Side-chain changes in a minibinder for an AAA family ATPase

The target is an AAA family ATPase from Phycisphaerae: MTDVAPLNRLRENIAAVYMGNRQAVDRLVACILARGHVLIEDVPGVGKTVLANALARSIDCSFARIQCTPDLLPSDVTGVSVYRRETDTFEFKRGPVFANVVLADEINRATPRTQSALLEAMSEGTVTAEGQPFPLPVPFMVVATQNPYEFEGTYFLPENQLDRFLMRISLGYPSPDDEGRIVLRQPSRTALRDLRPVMDGAQLVALQEAVDAIRMDRSLVDYAISIAAATRVHEELQVGISPRGTLALAQAARATALMDGRGHCVPEDIVSNVLPVCAHRVVTRTSMHHADTQTARRILQQVLETVASPA

The starting binder is: SRRLYWLRERSLERMIEEMLESLDRQEREYEREYRRTGDERIKRRLERFREWAEEYREEFDEELEEYRR

Modelled complex:
Amino acid sequence: MTDVAPLNRLRENIAAVYMGNRQAVDRLVACILARGHVLIEDVPGVGKTVLANALARSIDCSFARIQCTPDLLPSDVTGVSVYRRETDTFEFKRGPVFANVVLADEINRATPRTQSALLEAMSEGTVTAEGQPFPLPVPFMVVATQNPYEFEGTYFLPENQLDRFLMRISLGYPSPDDEGRIVLRQPSRTALRDLRPVMDGAQLVALQEAVDAIRMDRSLVDYAISIAAATRVHEELQVGISPRGTLALAQAARATALMDGRGHCVPEDIVSNVLPVCAHRVVTRTSMHHADTQTARRILQQVLETVASPA
Amino acid sequence: SRRLYWLRERSLERMIEEMLESLDRQEREYEREYRRTGDERIKRRLERFREWAEEYREEFDEELEEYRR
């Protein structure tokens, strides 16, 4: 029996300082369990930085924050080679990406070249400098944030770059009750500072490995494939769920099963993950720029209503 | 081009094999249903399924190839 008490403590720890949607907390935890990177979208003042910081402080591991600006260079992310006169050699100085959790704040303000440097490190798990690979710490997660409604001075990630994120999570506006609590409770800086880790990096890795052992019956594999098939022939989609997207959906479903203390997936594990995993991986015919979030969500919900769920 | 960071090679291979088998199972189900009913709507769905399934198989093979590179 897999002990999920550390995962429950992780979720409660984050919820203690993040006053928003509990679903976002659960998706974030599923994402890190799946070894995924996450893109968090919100409007200003909703708490994406608080959510990311709460995750990082809940795990006794290294943390780095990269504030993205147009001035940020690739070497500011991955590192720079410095000549050492004493040895007549180049020494690689590791950048902020060499941490267990990396918050890439406002990633759409970084230039495409700098975005690409981060995304390549995310995909490879290493940074190559002077022909030599430098492995990134394990566990490793990038939490990127952006404001999807800010267009001036920003660089939208193209669809093939968005694919590098396992999940895209939208925070939305807090409820009226939550807004009242936020105003009355003063900034969450104090609560965040006092937050204590509930696990370390090795414990997280062990839980990530346990996700790999979660069973997915043939009927659920068939269900995931049927969802992908429906999106690839849907008349309102230019691009449906890719094989990479289908693999991502399966891994997220296994992570969700582990969070519930199960050794196997159920159909609800797939259903609950379709939107956060797949909405940024499809391209609607009405938008050729990047995924139209609202239209993509509607289409995916329609697909879920149409494709027969296994018993 | 890059590896699927979240999967170990053996897990990736197994998942792809299972998904390829799923494509084969679903194609055979369409074939049986068309033979049973003669329904031309099912025939058109089968033809569409075959087209995208071929692309999907090719993309799965490419993912494995990139992973092993």

All structures and binding outcomes here are computed predictions, not measurements.

How does E63I affect binding compared with the starting design?

Prediction: The mutant probably outperforms it and becomes the incumbent, the design on which further changes are made. Glu63, in the binder's second helix, forms a salt bridge with target Arg244. Ile63 still packs against that arginine, while binder Glu66 takes over the salt bridge. This division of labor may explain the gain, although binder Arg2 and Leu4 lose their contacts with the same arginine.

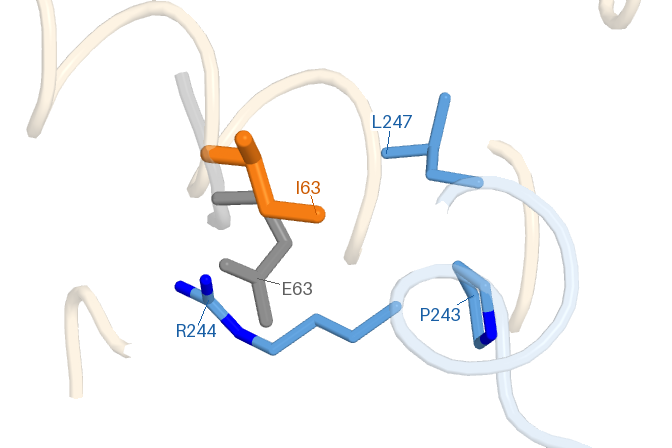
E63I is shown with the old side chain gray, the new one orange, and target Pro243, Arg244 and Leu247 blue. In every panel, a dashed line is a polar contact in that particular model; the discussion ignores those that don't recur across predictions.

True or false: would R2L/R3W/L4M/L7F outperform the incumbent?

Prediction: False, the two are expected to tie, and the incumbent stays. In the binder's N-terminal loop, Leu2, Trp3 and Met4 make no lasting contact with the target. Phe7 keeps the old leucine's contact with target Gln251 and adds Leu247, but binder Ile63 and Glu66 let go of target Arg244.

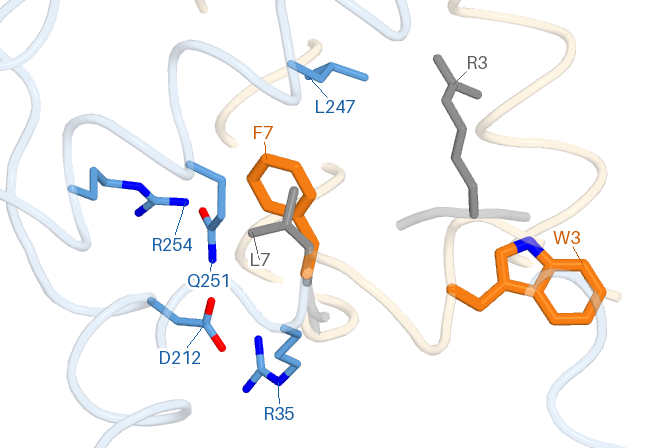
R3W and L7F appear with target Arg35, Leu247 and Gln251, the old binder overlaid on the new pose.

Does binding go down after R3K/M19L/Q26I/Y56N?

Prediction: Yes, it is predicted to fall, so the changes are dropped. Binder Lys3 only grazes the target, and Leu19 preserves the methionine's packing in the first helix. Ile26, however, gives up hydrogen bonds to target Asp222 and Ser226. In the second helix, Asn56 touches only target Pro243, whereas Tyr56 also hydrogen bonds to target Thr246 and the backbone of Ile241 and Ser242. These lost bonds are plausible causes.

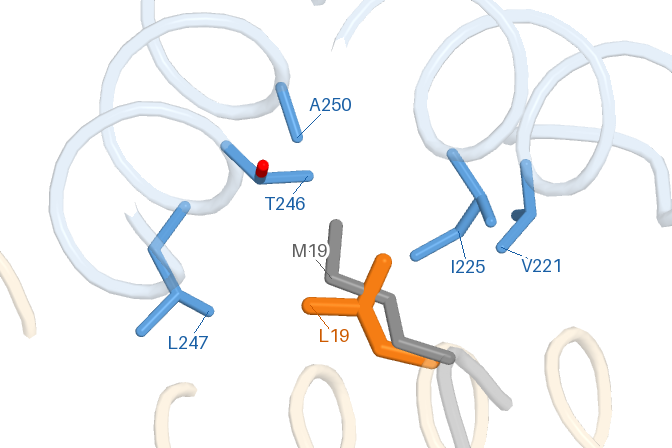
M19L is shown among target Val221, Ile225, Thr246 and Leu247.

Is L7F alone good or bad for binding?

Prediction: Neither, by computation, and the incumbent remains. Binder Phe7 spans target Leu247 and Gln251, where leucine reaches only the latter, and binder Leu4 regains target Arg244. The extra packing brings no evident benefit.

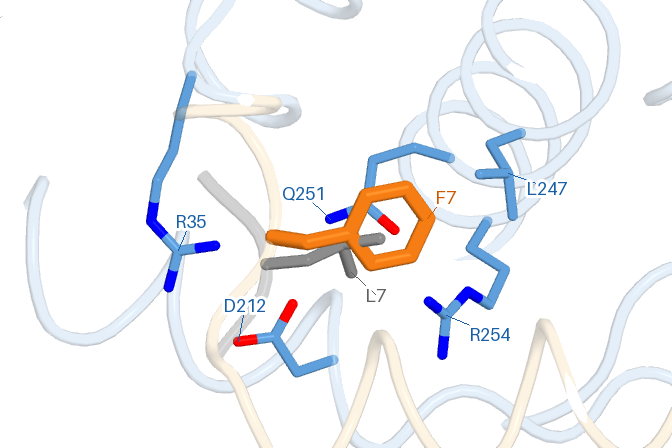
L7F is shown beside target Leu247, Gln251 and Arg254.

How does Y5R/W6E/S22N/Y56I compare with the incumbent?

Prediction: It probably underperforms by a wide margin and is discarded. The mutant cannot be placed reliably, so its contacts are unknown. In the incumbent, Tyr5 only brushes the target, but Trp6 packs against target Arg35 and Ala248, Ser22 hydrogen bonds to target Asp222, and Tyr56 holds the region around target Ser242. Removing aromatic anchors at separate sites may be too much.

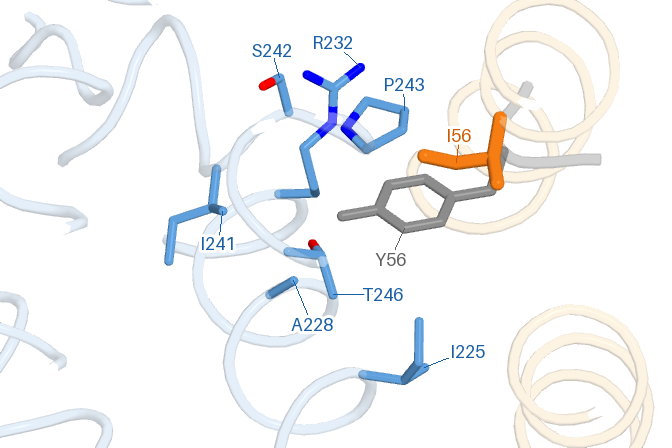
Y56I is shown with target Arg232, Ile241, Ser242, Pro243 and Thr246.

True or false: would Y5H/M19F/Q26R/R48Q bind better than the incumbent?

Prediction: False, it is expected to bind far worse and is not kept. The binder adopts a different pose. Its Phe19 lies by target Arg232 and Pro243, away from the methionine's site at Ile225 and Leu247, and its Arg26 lands near the like charge of target Arg285. Binder Gln48 loses target Val233, and His5 has no stable partner. The rigid ring may fit poorly where flexible methionine sits, but no change is isolated.

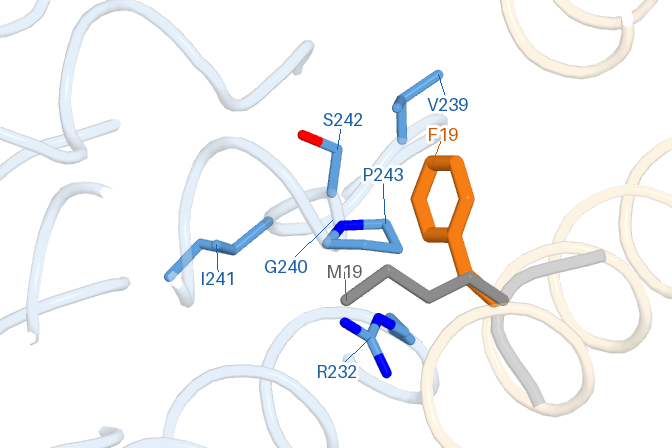
M19F appears with target Arg232, Val239, Ile241 and Pro243, the old binder overlaid on the new pose.

Does S1D/Q26V/Y56L/F60W weaken binding?

Prediction: Yes, modelled binding drops sharply, and the incumbent stays. Binder Val26 and Leu56 still touch target Asp222 and Pro243 respectively, but their side chains cannot hydrogen bond. Binder Asp1, like the serine, stays unengaged. Trp60 keeps the phenylalanine's packing and adds a bond to the backbone of target Pro243, while the pose shifts. The new contacts apparently cannot replace the lost polar ones.

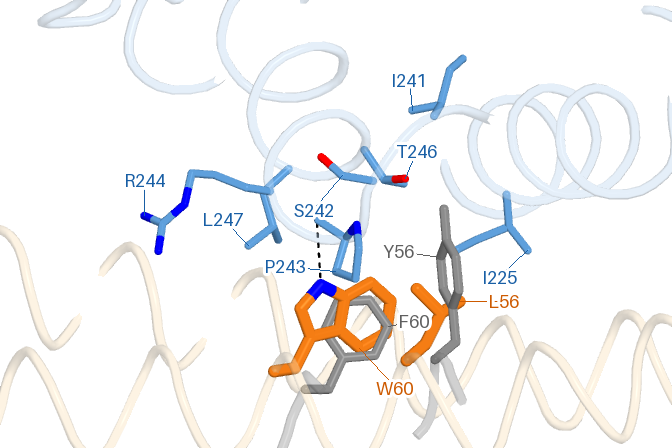
Y56L and F60W are shown with target Ser242, Pro243, Thr246 and Leu247.

Good or bad for binding: Y56R?

Prediction: Bad, with a large computed loss, so Tyr56 stays. The pose shifts, and binder Arg56 rests against target Tyr155 with none of the tyrosine's contacts. This single change shows that the position matters. Arginine probably cannot reproduce the ring's fit and its hydroxyl's bonds, and target Arg232 may repel it.

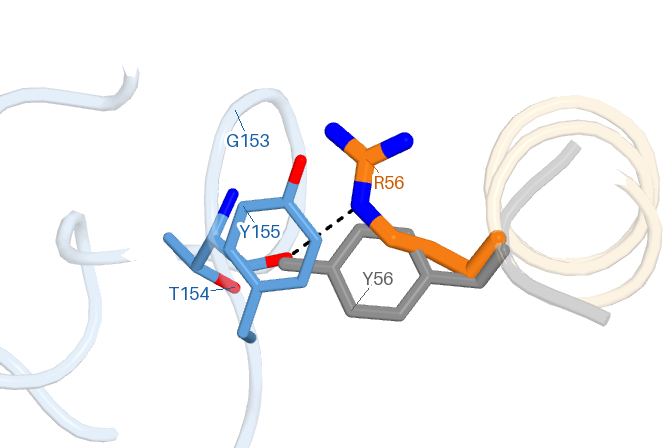
Y56R appears with target Gly153, Thr154 and Tyr155, the old binder overlaid on the new pose.

How does R2Y fare against the incumbent?

Prediction: It probably matches it and is not adopted. Binder Arg2 hardly reaches target Ser123, whereas Tyr2 packs against target Ser123, Arg164 and Arg244 and hydrogen bonds to Asp163 and Arg244. The contacts do not explain why this richer interface yields only a tie.

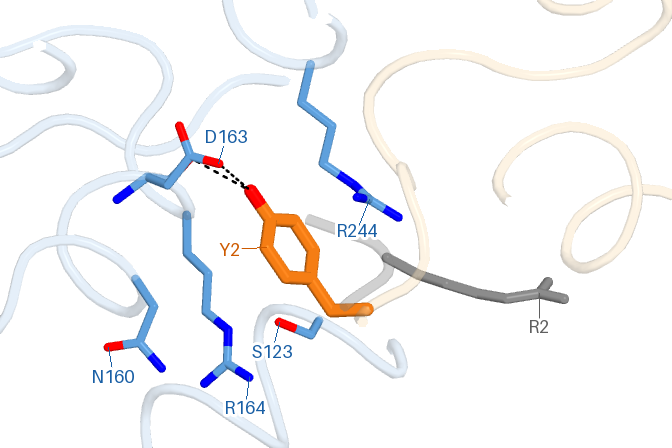
R2Y is shown with target Ser123, Asp163, Arg164 and Arg244.

True or false: would R2Y/W6L/L7F/W52F beat the incumbent?

Prediction: True, it is expected to bind better and becomes the new incumbent. Binder Tyr2 and Phe7 repeat the contacts they make singly. Leu6 trades packing on target Arg35 for Leu166 and adds a backbone hydrogen bond to target Gln251. In the second helix, Phe52 keeps target Ala229 and Arg232 and also reaches Ile225 and Ala228. Since R2Y and L7F each tie alone, the gain may come from a closer fit of either smaller side chain replacing tryptophan, or from the combination.

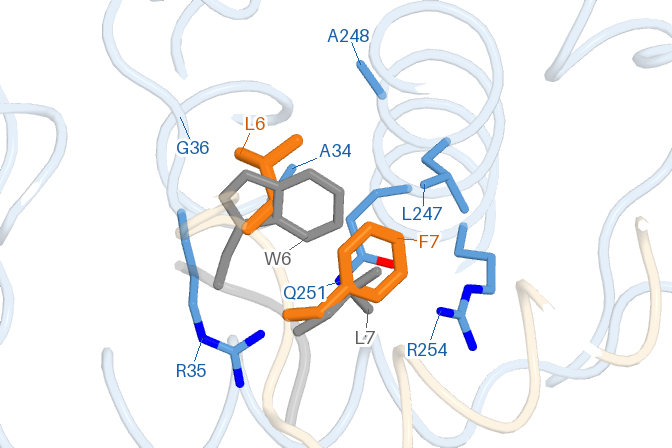
W6L and L7F are shown with target Arg35, Leu247, Ala248 and Gln251.

Does binding fall with F7A/I16Y/Y56P/I63V?

Prediction: Yes, a steep fall is predicted, and the mutant is set aside. No dependable pose emerges. The changes replace binder Phe7 and Ile16, both on target Leu247, and shorten binder Ile63 beside target Arg244. Proline removes the hydrogen bonds of Tyr56 and may also distort the binder's second helix, though its share of the loss is unknown.

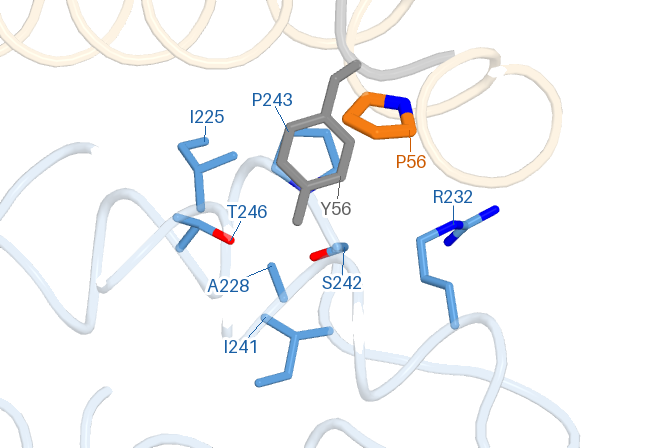
Y56P appears with target Ile241, Ser242, Pro243 and Thr246, the mutant overlaid on the earlier pose.

Is F7Y good or bad for binding?

Prediction: Neither, as modelled binding stays level, and Phe7 is retained. Either ring packs against target Leu247 and Gln251. The hydroxyl adds a hydrogen bond to the backbone of target Leu247, while binder Met15 loses target Arg254. The new bond may only repay the cost of taking the hydroxyl out of water.

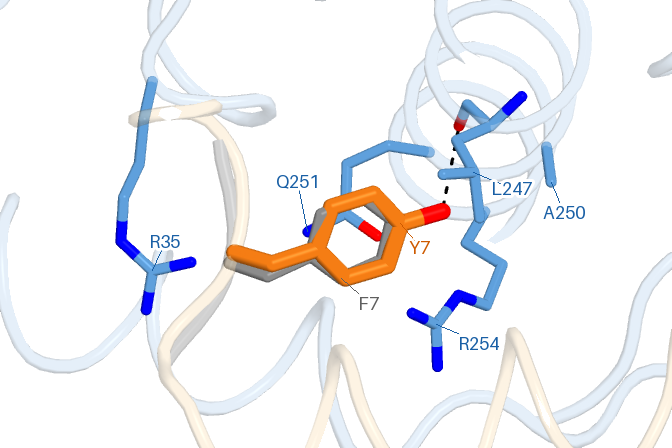
F7Y is shown with target Leu247, Ala250, Gln251 and Arg254.

How does Q26D measure up to the incumbent?

Prediction: It probably underperforms, so Gln26 stays. From the binder's first helix, glutamine hydrogen bonds to target Ser226 and the backbone of Asp222. The shorter aspartate loses these bonds and puts a negative charge near that target aspartate, a likely double penalty. Binder Tyr5 and Met15 also lose some packing.

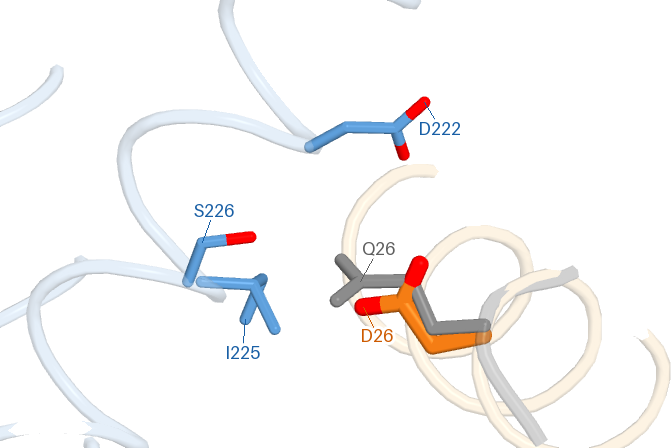
Q26D is shown with target Asp222, Ile225 and Ser226.

True or false: would S22A improve on the incumbent?

Prediction: False, a tie is expected, and Ser22 remains. Binder Ala22 gives up the serine's hydrogen bond to target Asp222 but extends its packing to target Val221 and Ile225. The bond seems dispensable, or the nonpolar contact makes up for it.

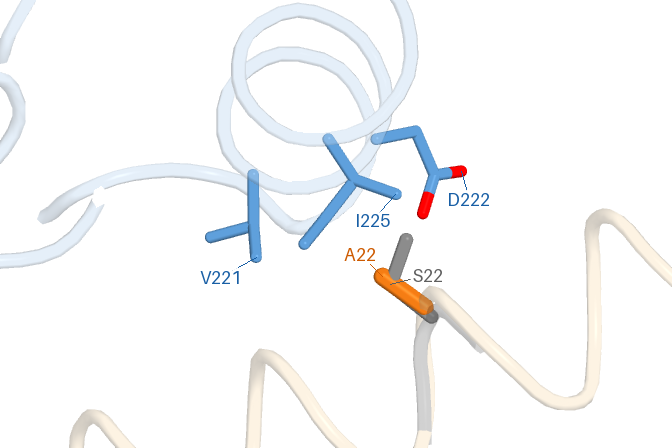
S22A is shown with target Val221, Asp222 and Ile225.

Is binding reduced by L6I/R8F/S22N/F52Q?

Prediction: Yes, computed binding is much weaker, and the changes are dropped. With no trustworthy pose, only the old contacts offer clues. Binder Gln52 puts a polar group where phenylalanine covers target Ile225, Ala228 and Ala229, and beta-branched Ile6 may disturb the loop's backbone bonds. The changes at binder Arg8, by target Arg35, and binder Ser22, by target Asp222, could also contribute.

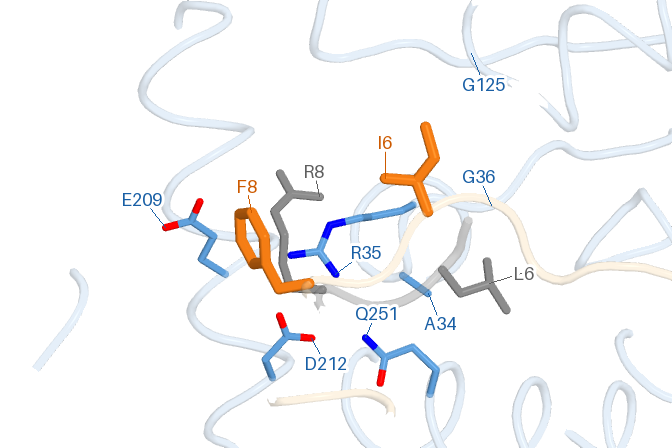
L6I and R8F appear with target Arg35, Asp212 and Gln251, the mutant overlaid on the earlier pose.

Good or bad for binding: L6M/M19R/L23V/F52N?

Prediction: Bad, by a large predicted margin, and the incumbent stands. The mutant's position on the target is uncertain. In the incumbent, Met19, Leu23 and Phe52 converge on target Ile225, so a charge, a shorter branch and an amide plausibly dismantle a hydrophobic cluster. The effect of Met6 in the binder's loop cannot be separated out.

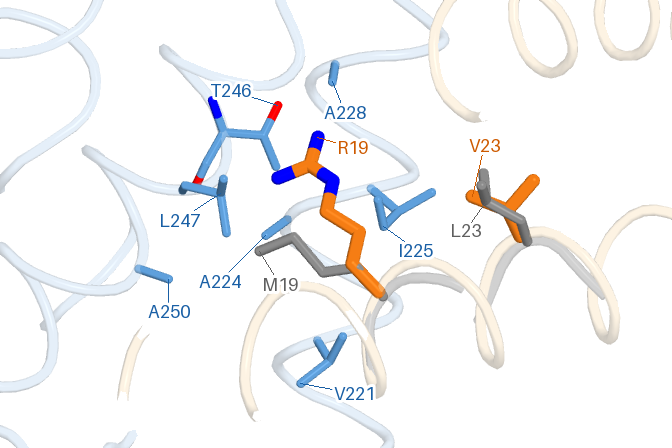
M19R and L23V appear with target Val221, Ile225 and Leu247, the mutant overlaid on the earlier pose.

How does Y5P/L6W/S11G/Y56E perform relative to the incumbent?

Prediction: It probably underperforms and is not kept. Binder Glu56 gains a salt bridge with target Arg232 but loses the tyrosine's hydrogen bonds. Binder Pro5 only skims target Arg35 and His37, where Tyr5 packs, and Gly11 loses the serine's bond to target Arg254. Binder Trp6 preserves the leucine's contacts, so the other changes are likelier causes.

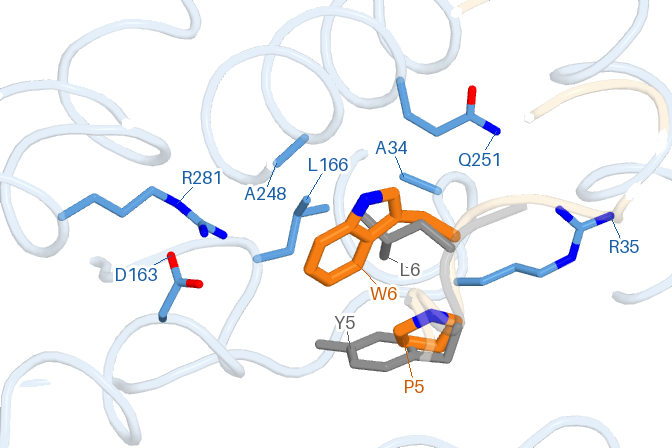
L6W and Y5P are shown with target Arg35, Leu166, Ala248 and Gln251.

The best design overall carries R2Y/W6L/L7F/W52F/E63I and is predicted to bind far better than the start, with a confidently modelled interface: SYRLYLFRERSLERMIEEMLESLDRQEREYEREYRRTGDERIKRRLERFREFAEEYREEFDEILEEYRR

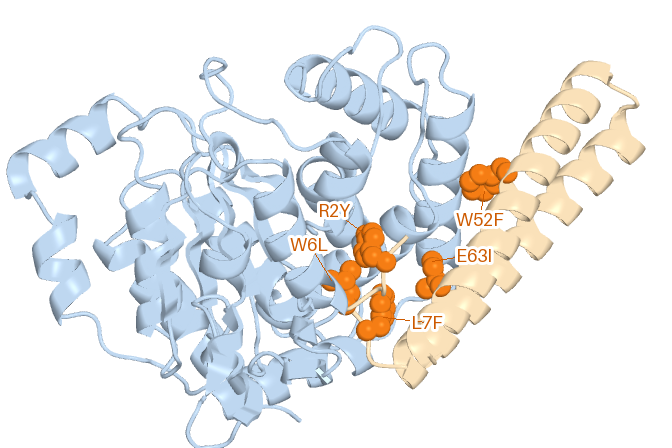
The whole final complex shows the target pale blue, the binder pale orange, and side chains that differ from the start as orange spheres.

The predictions favor a binder that combines hydrophobic packing with well-placed, uncharged hydrogen bonding groups. The clearest cases are binder Tyr56, which bonds to target Thr246 and the backbone of Ile241 and Ser242, and binder Gln26, which reaches target Asp222 and Ser226. Every mutant that replaces either fares worse, although only Y56R and Q26D are tested alone.

Combined changes suggest keeping binder Met19, Leu23 and Phe52 hydrophobic around target Ile225. In the binder's loop, the favored design has nonpolar Leu6 against target Leu166 and Ala248, with its backbone bonded to target Arg35 and Gln251. Beside target Arg244, isoleucine is preferred to glutamate at binder position 63, with Glu66 supplying the charge. Binder positions 2 and 7 are more tolerant, and position 22 accepts serine or alanine.

The predictions argue against an acid at binder position 26, charged or polar side chains in the hydrophobic cluster, and any of the tested replacements for Tyr56. They also caution against judging a change by added contacts alone, since these often leave predicted binding where it is.